Biochemist: What surface does the nanobody cover on our target, a bacterial periplasmic or secreted lipoprotein?

The target is: MSSALPVLSGREVVRVFETFGWQVARQSVSHIIMVKEGEQVTLSVPDHREVAKGTLRSLIRTAGITVQEFVSGMR

The starting nanobody is: QLQLVESGGGLVQAGGSLRLSCTASGSTSLMGWFRQGPGKEREFVAVISSRGGSTYYVDSVKGRFTISRDNAKNTLYLQMNSLKSEDTAVYYCAARSANDDSFYRYWGKGTRVTVSS

Structural biologist: It covers strands carrying target Q23 to Q27, I33 and V35, plus the loop from K36 to T42. Nanobody numbering is simply sequential. All structures and changes in binding here come from computation, not measurement.

Biochemist: Take the starting nanobody as the template, meaning our best design so far. What do S50N and R51Y do in CDR2?

Structural biologist: The modelled interaction gets much weaker. Both original residues hydrogen-bond to target E37 through their backbones, and R51 also rests against it. The mutant cannot be placed reliably, and neither swap can be blamed alone.

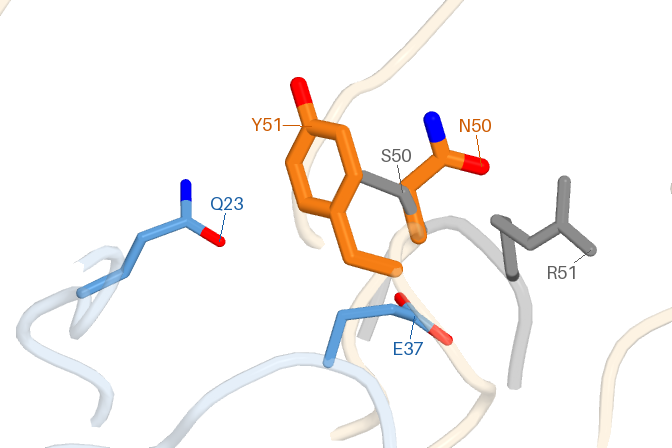
S50N and R51Y overlaid on the template's pose, with old side chains gray, new ones orange, and target Q23 and E37 blue. Throughout, dashed lines are the polar contacts of just the one model drawn; some don't hold up in repeat predictions, and the text doesn't count them.

Biochemist: And L30A, in CDR1?

Structural biologist: It weakens the modelled interaction greatly. Leucine lies against target Q23, while alanine leaves no dependable pose, perhaps because a methyl group cannot fill that space.

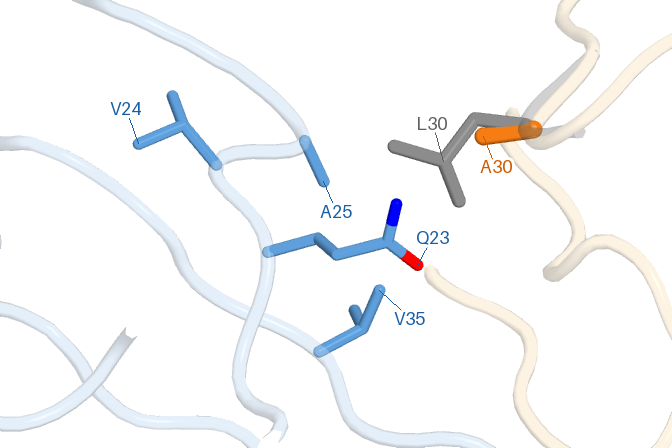
L30A overlaid on the template's pose, near target Q23, V24, A25 and V35.

Biochemist: What about S50R?

Structural biologist: The modelled interaction is essentially unchanged. Either residue bonds to target E37 through its backbone, which may explain the tolerance. The template keeps serine.

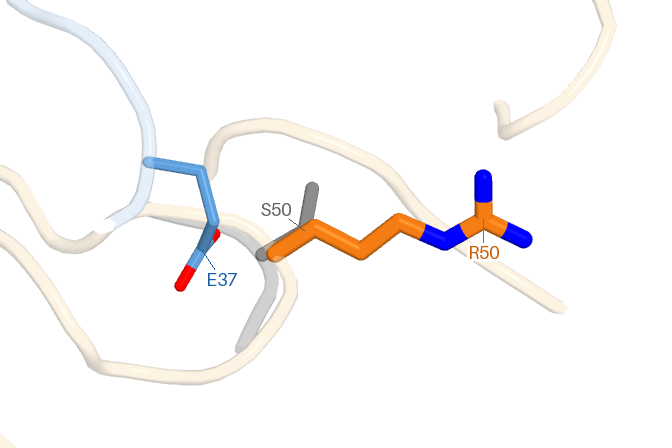
S50R beside target E37.

Biochemist: Next door, R51S?

Structural biologist: The modelled interaction becomes far weaker. Arginine's packing and backbone bond with target E37 give way to an uncertain pose. Its length and positive charge plausibly suit that acidic neighbor.

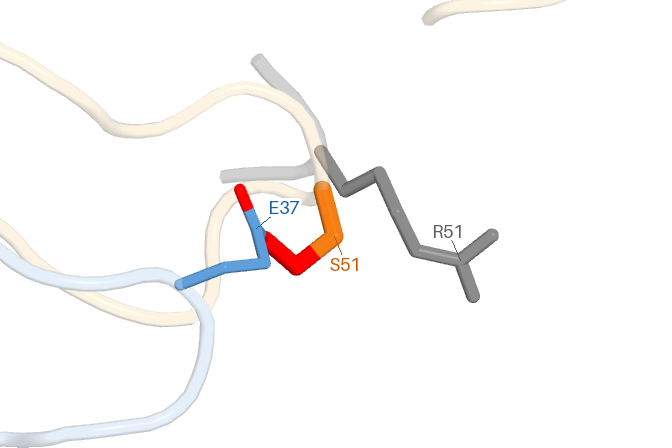
R51S beside target E37.

Biochemist: How does F103I fare in CDR3?

Structural biologist: Modelled strength stays about level, so phenylalanine remains. Its ring touches target V24 and A25, whereas isoleucine touches V24 and Q27, apparently an even trade.

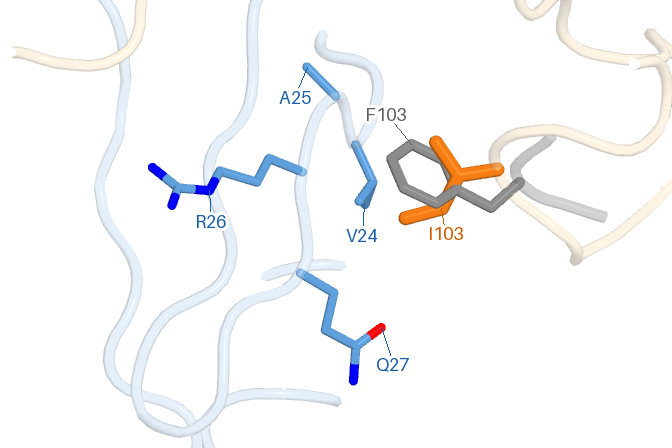
F103I with target V24 through Q27.

Biochemist: What happens with S49T, at the start of CDR2?

Structural biologist: The modelled interaction gets stronger, and this mutant becomes the template. Threonine preserves serine's hydrogen bond and packing with target E37 and also reaches V35. Its extra methyl probably suits that hydrophobic side chain.

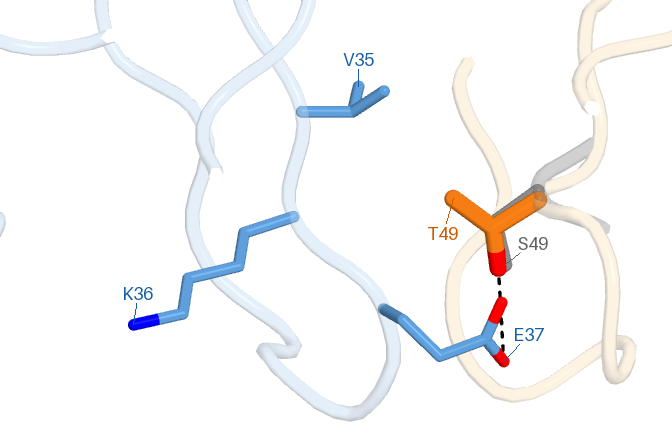
S49T with target V35, K36 and E37.

Biochemist: And G52R together with F103I?

Structural biologist: That pair makes the modelled interaction weaker. R52 keeps glycine's backbone bond to target E37 and adds packing on E37 and G38, but I103 loses the ring's contact with target V24. Binder S50 and Y56 gain hydrogen bonds while G53 loses its bond to E37, so the cause is unclear.

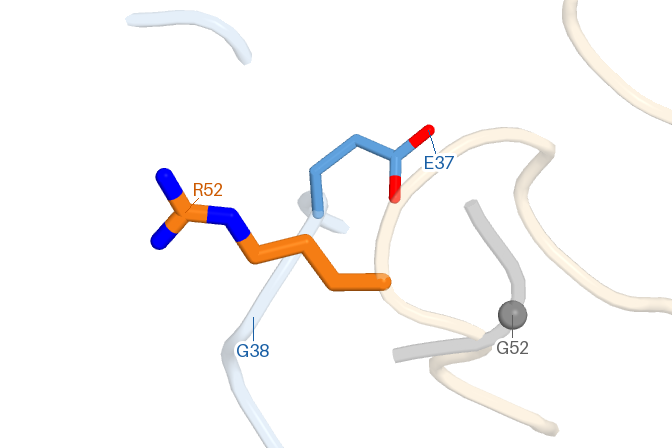
G52R beside target E37 and G38.

Biochemist: What does F103Y do?

Structural biologist: It strengthens the modelled interaction and joins the template. Phenylalanine here contacts only target V24, while tyrosine also meets Q27. A ring with a polar tip may suit this mixed surface.

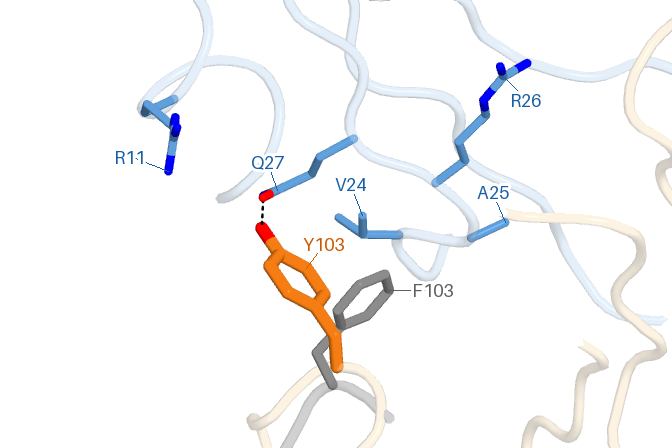
F103Y with target R11 and V24 through Q27.

Biochemist: How about S50H with the CDR3 swap R96N?

Structural biologist: The modelled interaction grows stronger, and both carry forward. Histidine keeps serine's backbone bond to target E37. R96 grazes target Q23 and V24, and N96 only Q23. Binder Y103 gains packing against target R26, which may help, but neither swap can take sole credit.

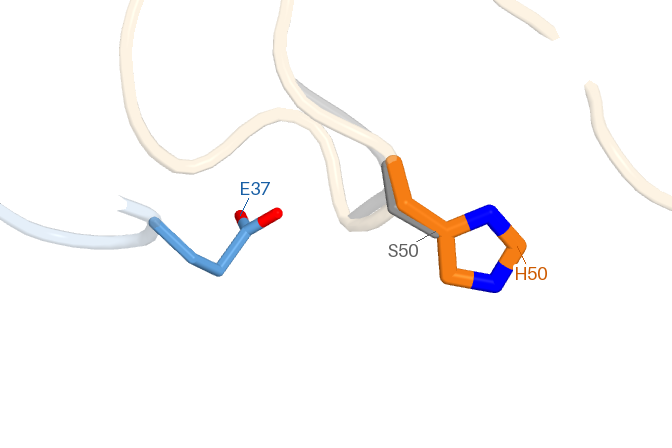
S50H beside target E37.

Biochemist: And Y56L, just past CDR2, with Y103F?

Structural biologist: Together they weaken the modelled interaction. L56 loses tyrosine's hydrogen bond to target R26 and touches V35 and T42 instead of I33 and T42. F103 retains its packing but loses the bond Y103 now makes to target Q27's backbone. Binder T49 also leaves target V35. Either missing hydroxyl could matter.

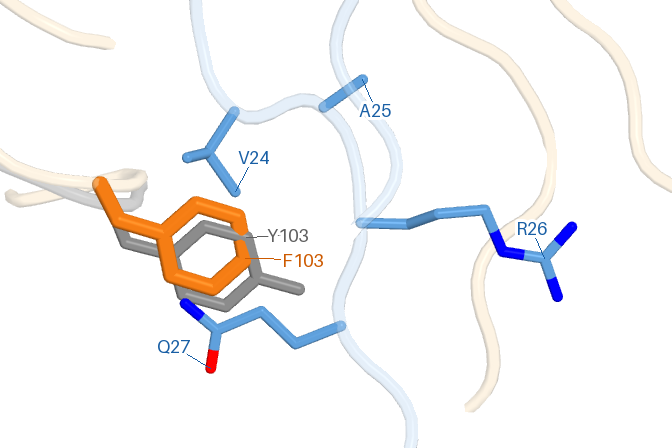
Y103F with target V24 through Q27.

Biochemist: What comes of T49I?

Structural biologist: A much weaker modelled interaction. Threonine fits against target V35 and hydrogen-bonds to E37, whereas the mutant has no trustworthy pose. Isoleucine's greater bulk or lack of a hydroxyl may be responsible.

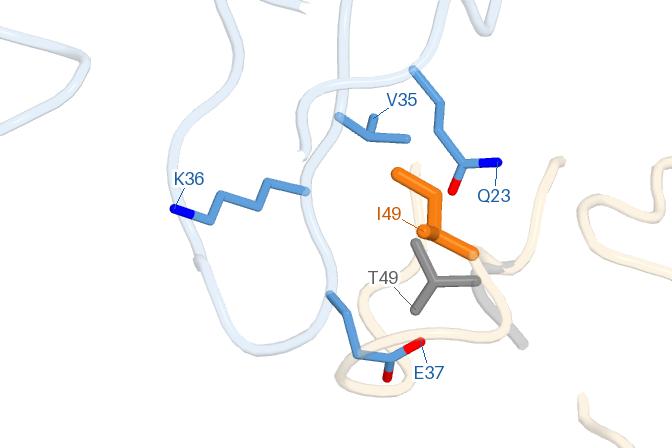
T49I overlaid on the template's pose, near target Q23, V35, K36 and E37.

Biochemist: Suppose we combine G53T in CDR2 with D101V in CDR3?

Structural biologist: The modelled interaction gets stronger, and the template takes both. T53 keeps glycine's backbone bonds to target E37 and Q40, adding hydrogen bonds to E37 and the G38 backbone. V101 brushes target Q23, where aspartate has no lasting contact. The new bonds are a plausible explanation, though neither swap is isolated.

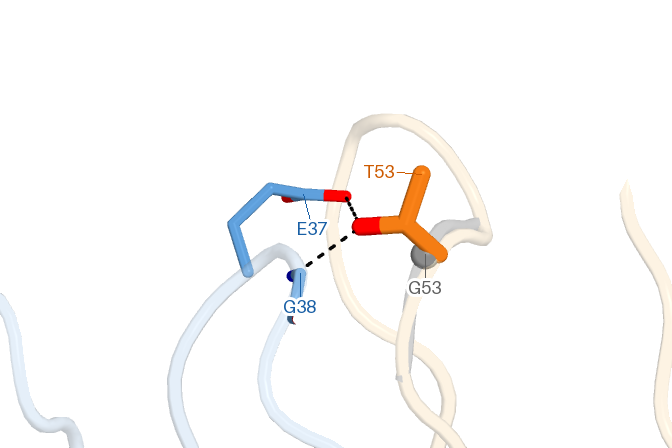
G53T beside target E37 and G38.

Biochemist: What does R51S do on this template?

Structural biologist: The modelled interaction weakens. Serine keeps the backbone bond to target E37 and replaces arginine's packing with a hydrogen bond, but binder G52 and T53 lose their bonds to E37. Arginine may help hold the loop in place.

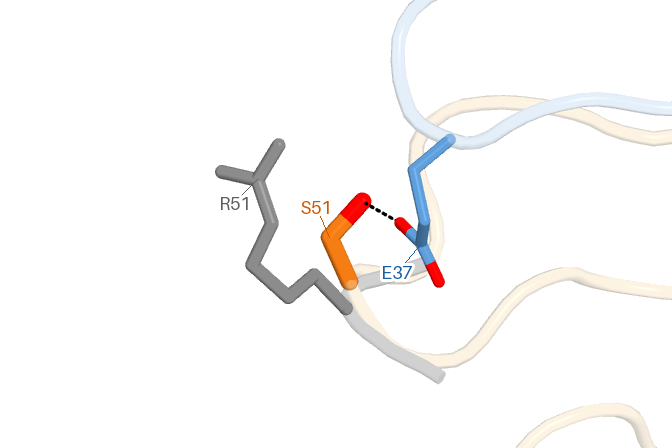
R51S next to target E37.

Biochemist: And going back to serine with T49S?

Structural biologist: That leaves the modelled interaction weaker. Serine still bonds to target E37 but misses V35, supporting a role for threonine's methyl. Binder S54 also loses its bond to target G38, and a new salt bridge from binder R51 to E37 apparently cannot compensate.

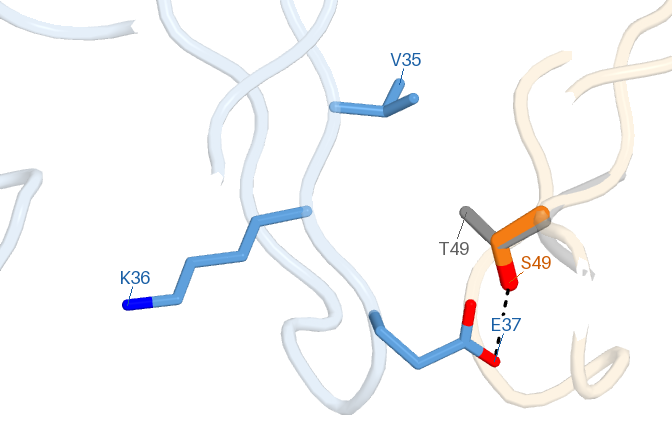
T49S with target V35, K36 and E37.

Biochemist: In CDR3, what about Y104D?

Structural biologist: The modelled interaction gets weaker. Tyrosine sits against target A25 and bonds to its backbone, while aspartate makes no stable contact. Binder Y103 loses its packing too, although binder R105 gains bonds to the backbone of target V24 and A25.

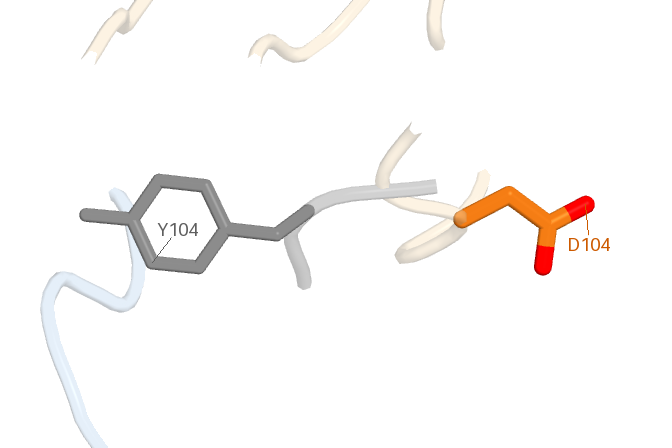
Y104D, with the template overlaid on the mutant's pose.

Biochemist: How do R51S and Y103F behave together?

Structural biologist: They give a weaker modelled interaction. S51 again trades packing for a hydrogen bond to target E37, while binder G52 and T53 lose their bonds there. F103 retains target V24 but loses R26 and Q27, including the backbone bond. Both sites may contribute.

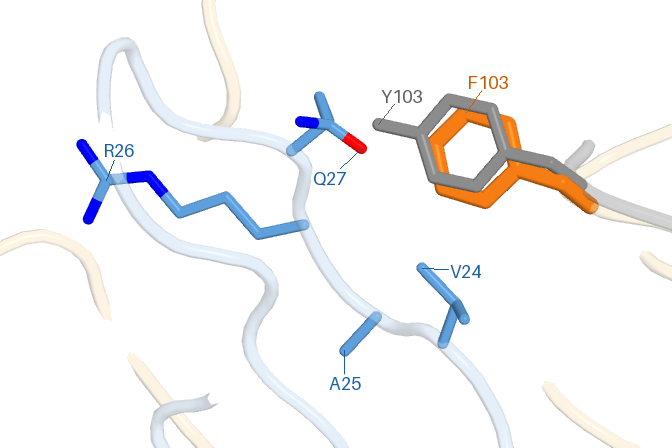
Y103F near target V24, A25, R26 and Q27.

Biochemist: And Y104V?

Structural biologist: The modelled interaction comes out weaker. Valine loses tyrosine's packing and hydrogen bond at target A25, and binder Y103 slips off target R26. Like aspartate, valine is probably too short.

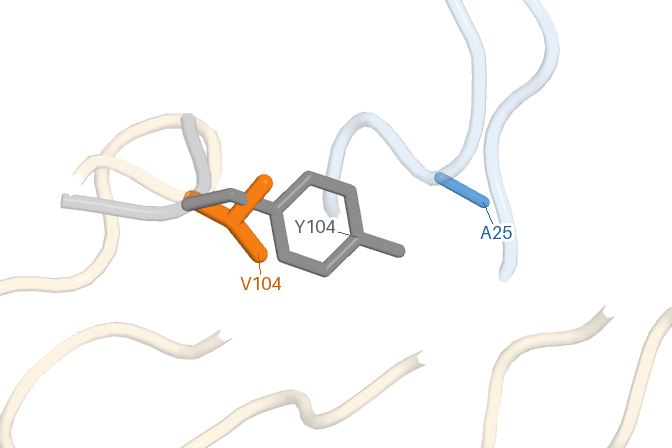
Y104V beside target A25.

Biochemist: What is the effect of S54Y in CDR2?

Structural biologist: It makes the modelled interaction far weaker. Serine hydrogen-bonds to the backbone of target K36, G38 and E39. Tyrosine instead lies against V35, Q40 and T42, while binder T53 gains packing on target E37. That seems a poor substitute for a small hydroxyl tucked into the loop.

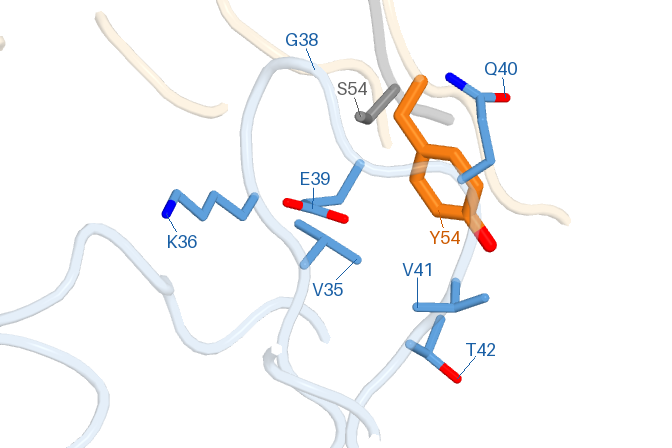
S54Y with target V35, K36 and G38 through T42.

Biochemist: And Y56I?

Structural biologist: The modelled interaction weakens sharply. Isoleucine touches target V35 and T42 but loses tyrosine's bond to R26 and contact with I33. Binder V47 also parts from target A25. Like leucine, isoleucine lacks the reach and hydroxyl this site appears to favor.

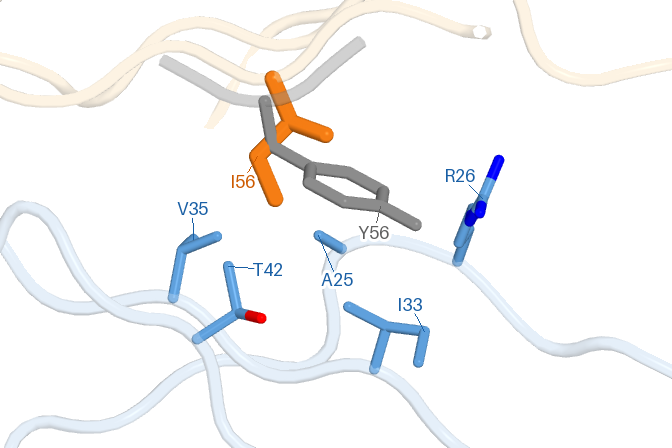
Y56I with target A25, R26, I33, V35 and T42.

Biochemist: Which design ranks best overall?

Structural biologist: The one carrying S49T, S50H, G53T, R96N, D101V and F103Y. Its modelled interaction is far stronger than the starting nanobody's, and its interface is confidently predicted.

Its sequence is: QLQLVESGGGLVQAGGSLRLSCTASGSTSLMGWFRQGPGKEREFVAVITHRGTSTYYVDSVKGRFTISRDNAKNTLYLQMNSLKSEDTAVYYCAANSANDVSYYRYWGKGTRVTVSS

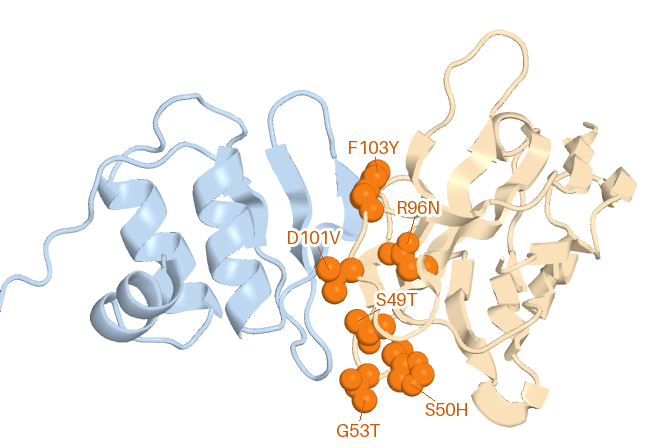
The final complex, with the target pale blue, the binder pale orange and side chains that differ from the start as orange spheres.

Biochemist: So what does this target want from a binder?

Structural biologist: The predictions favor a CDR2 that hydrogen-bonds to the loop around target E37, largely through the backbone of binder residues 50 to 53. They prefer threonine at 49, combining a hydroxyl with modest bulk, a long arginine at 51 and a small serine at 54. Position 50 is more tolerant, and H50, T53, N96 and V101 are supported only as parts of paired swaps.

Along the target's strands, they favor leucine at binder position 30 and tyrosines at 56, 103 and 104, which both pack and hydrogen-bond. They argue against shortening 30, 51 or 104, placing bulky side chains at 49 or 54, or exchanging Y56 for a branched aliphatic residue.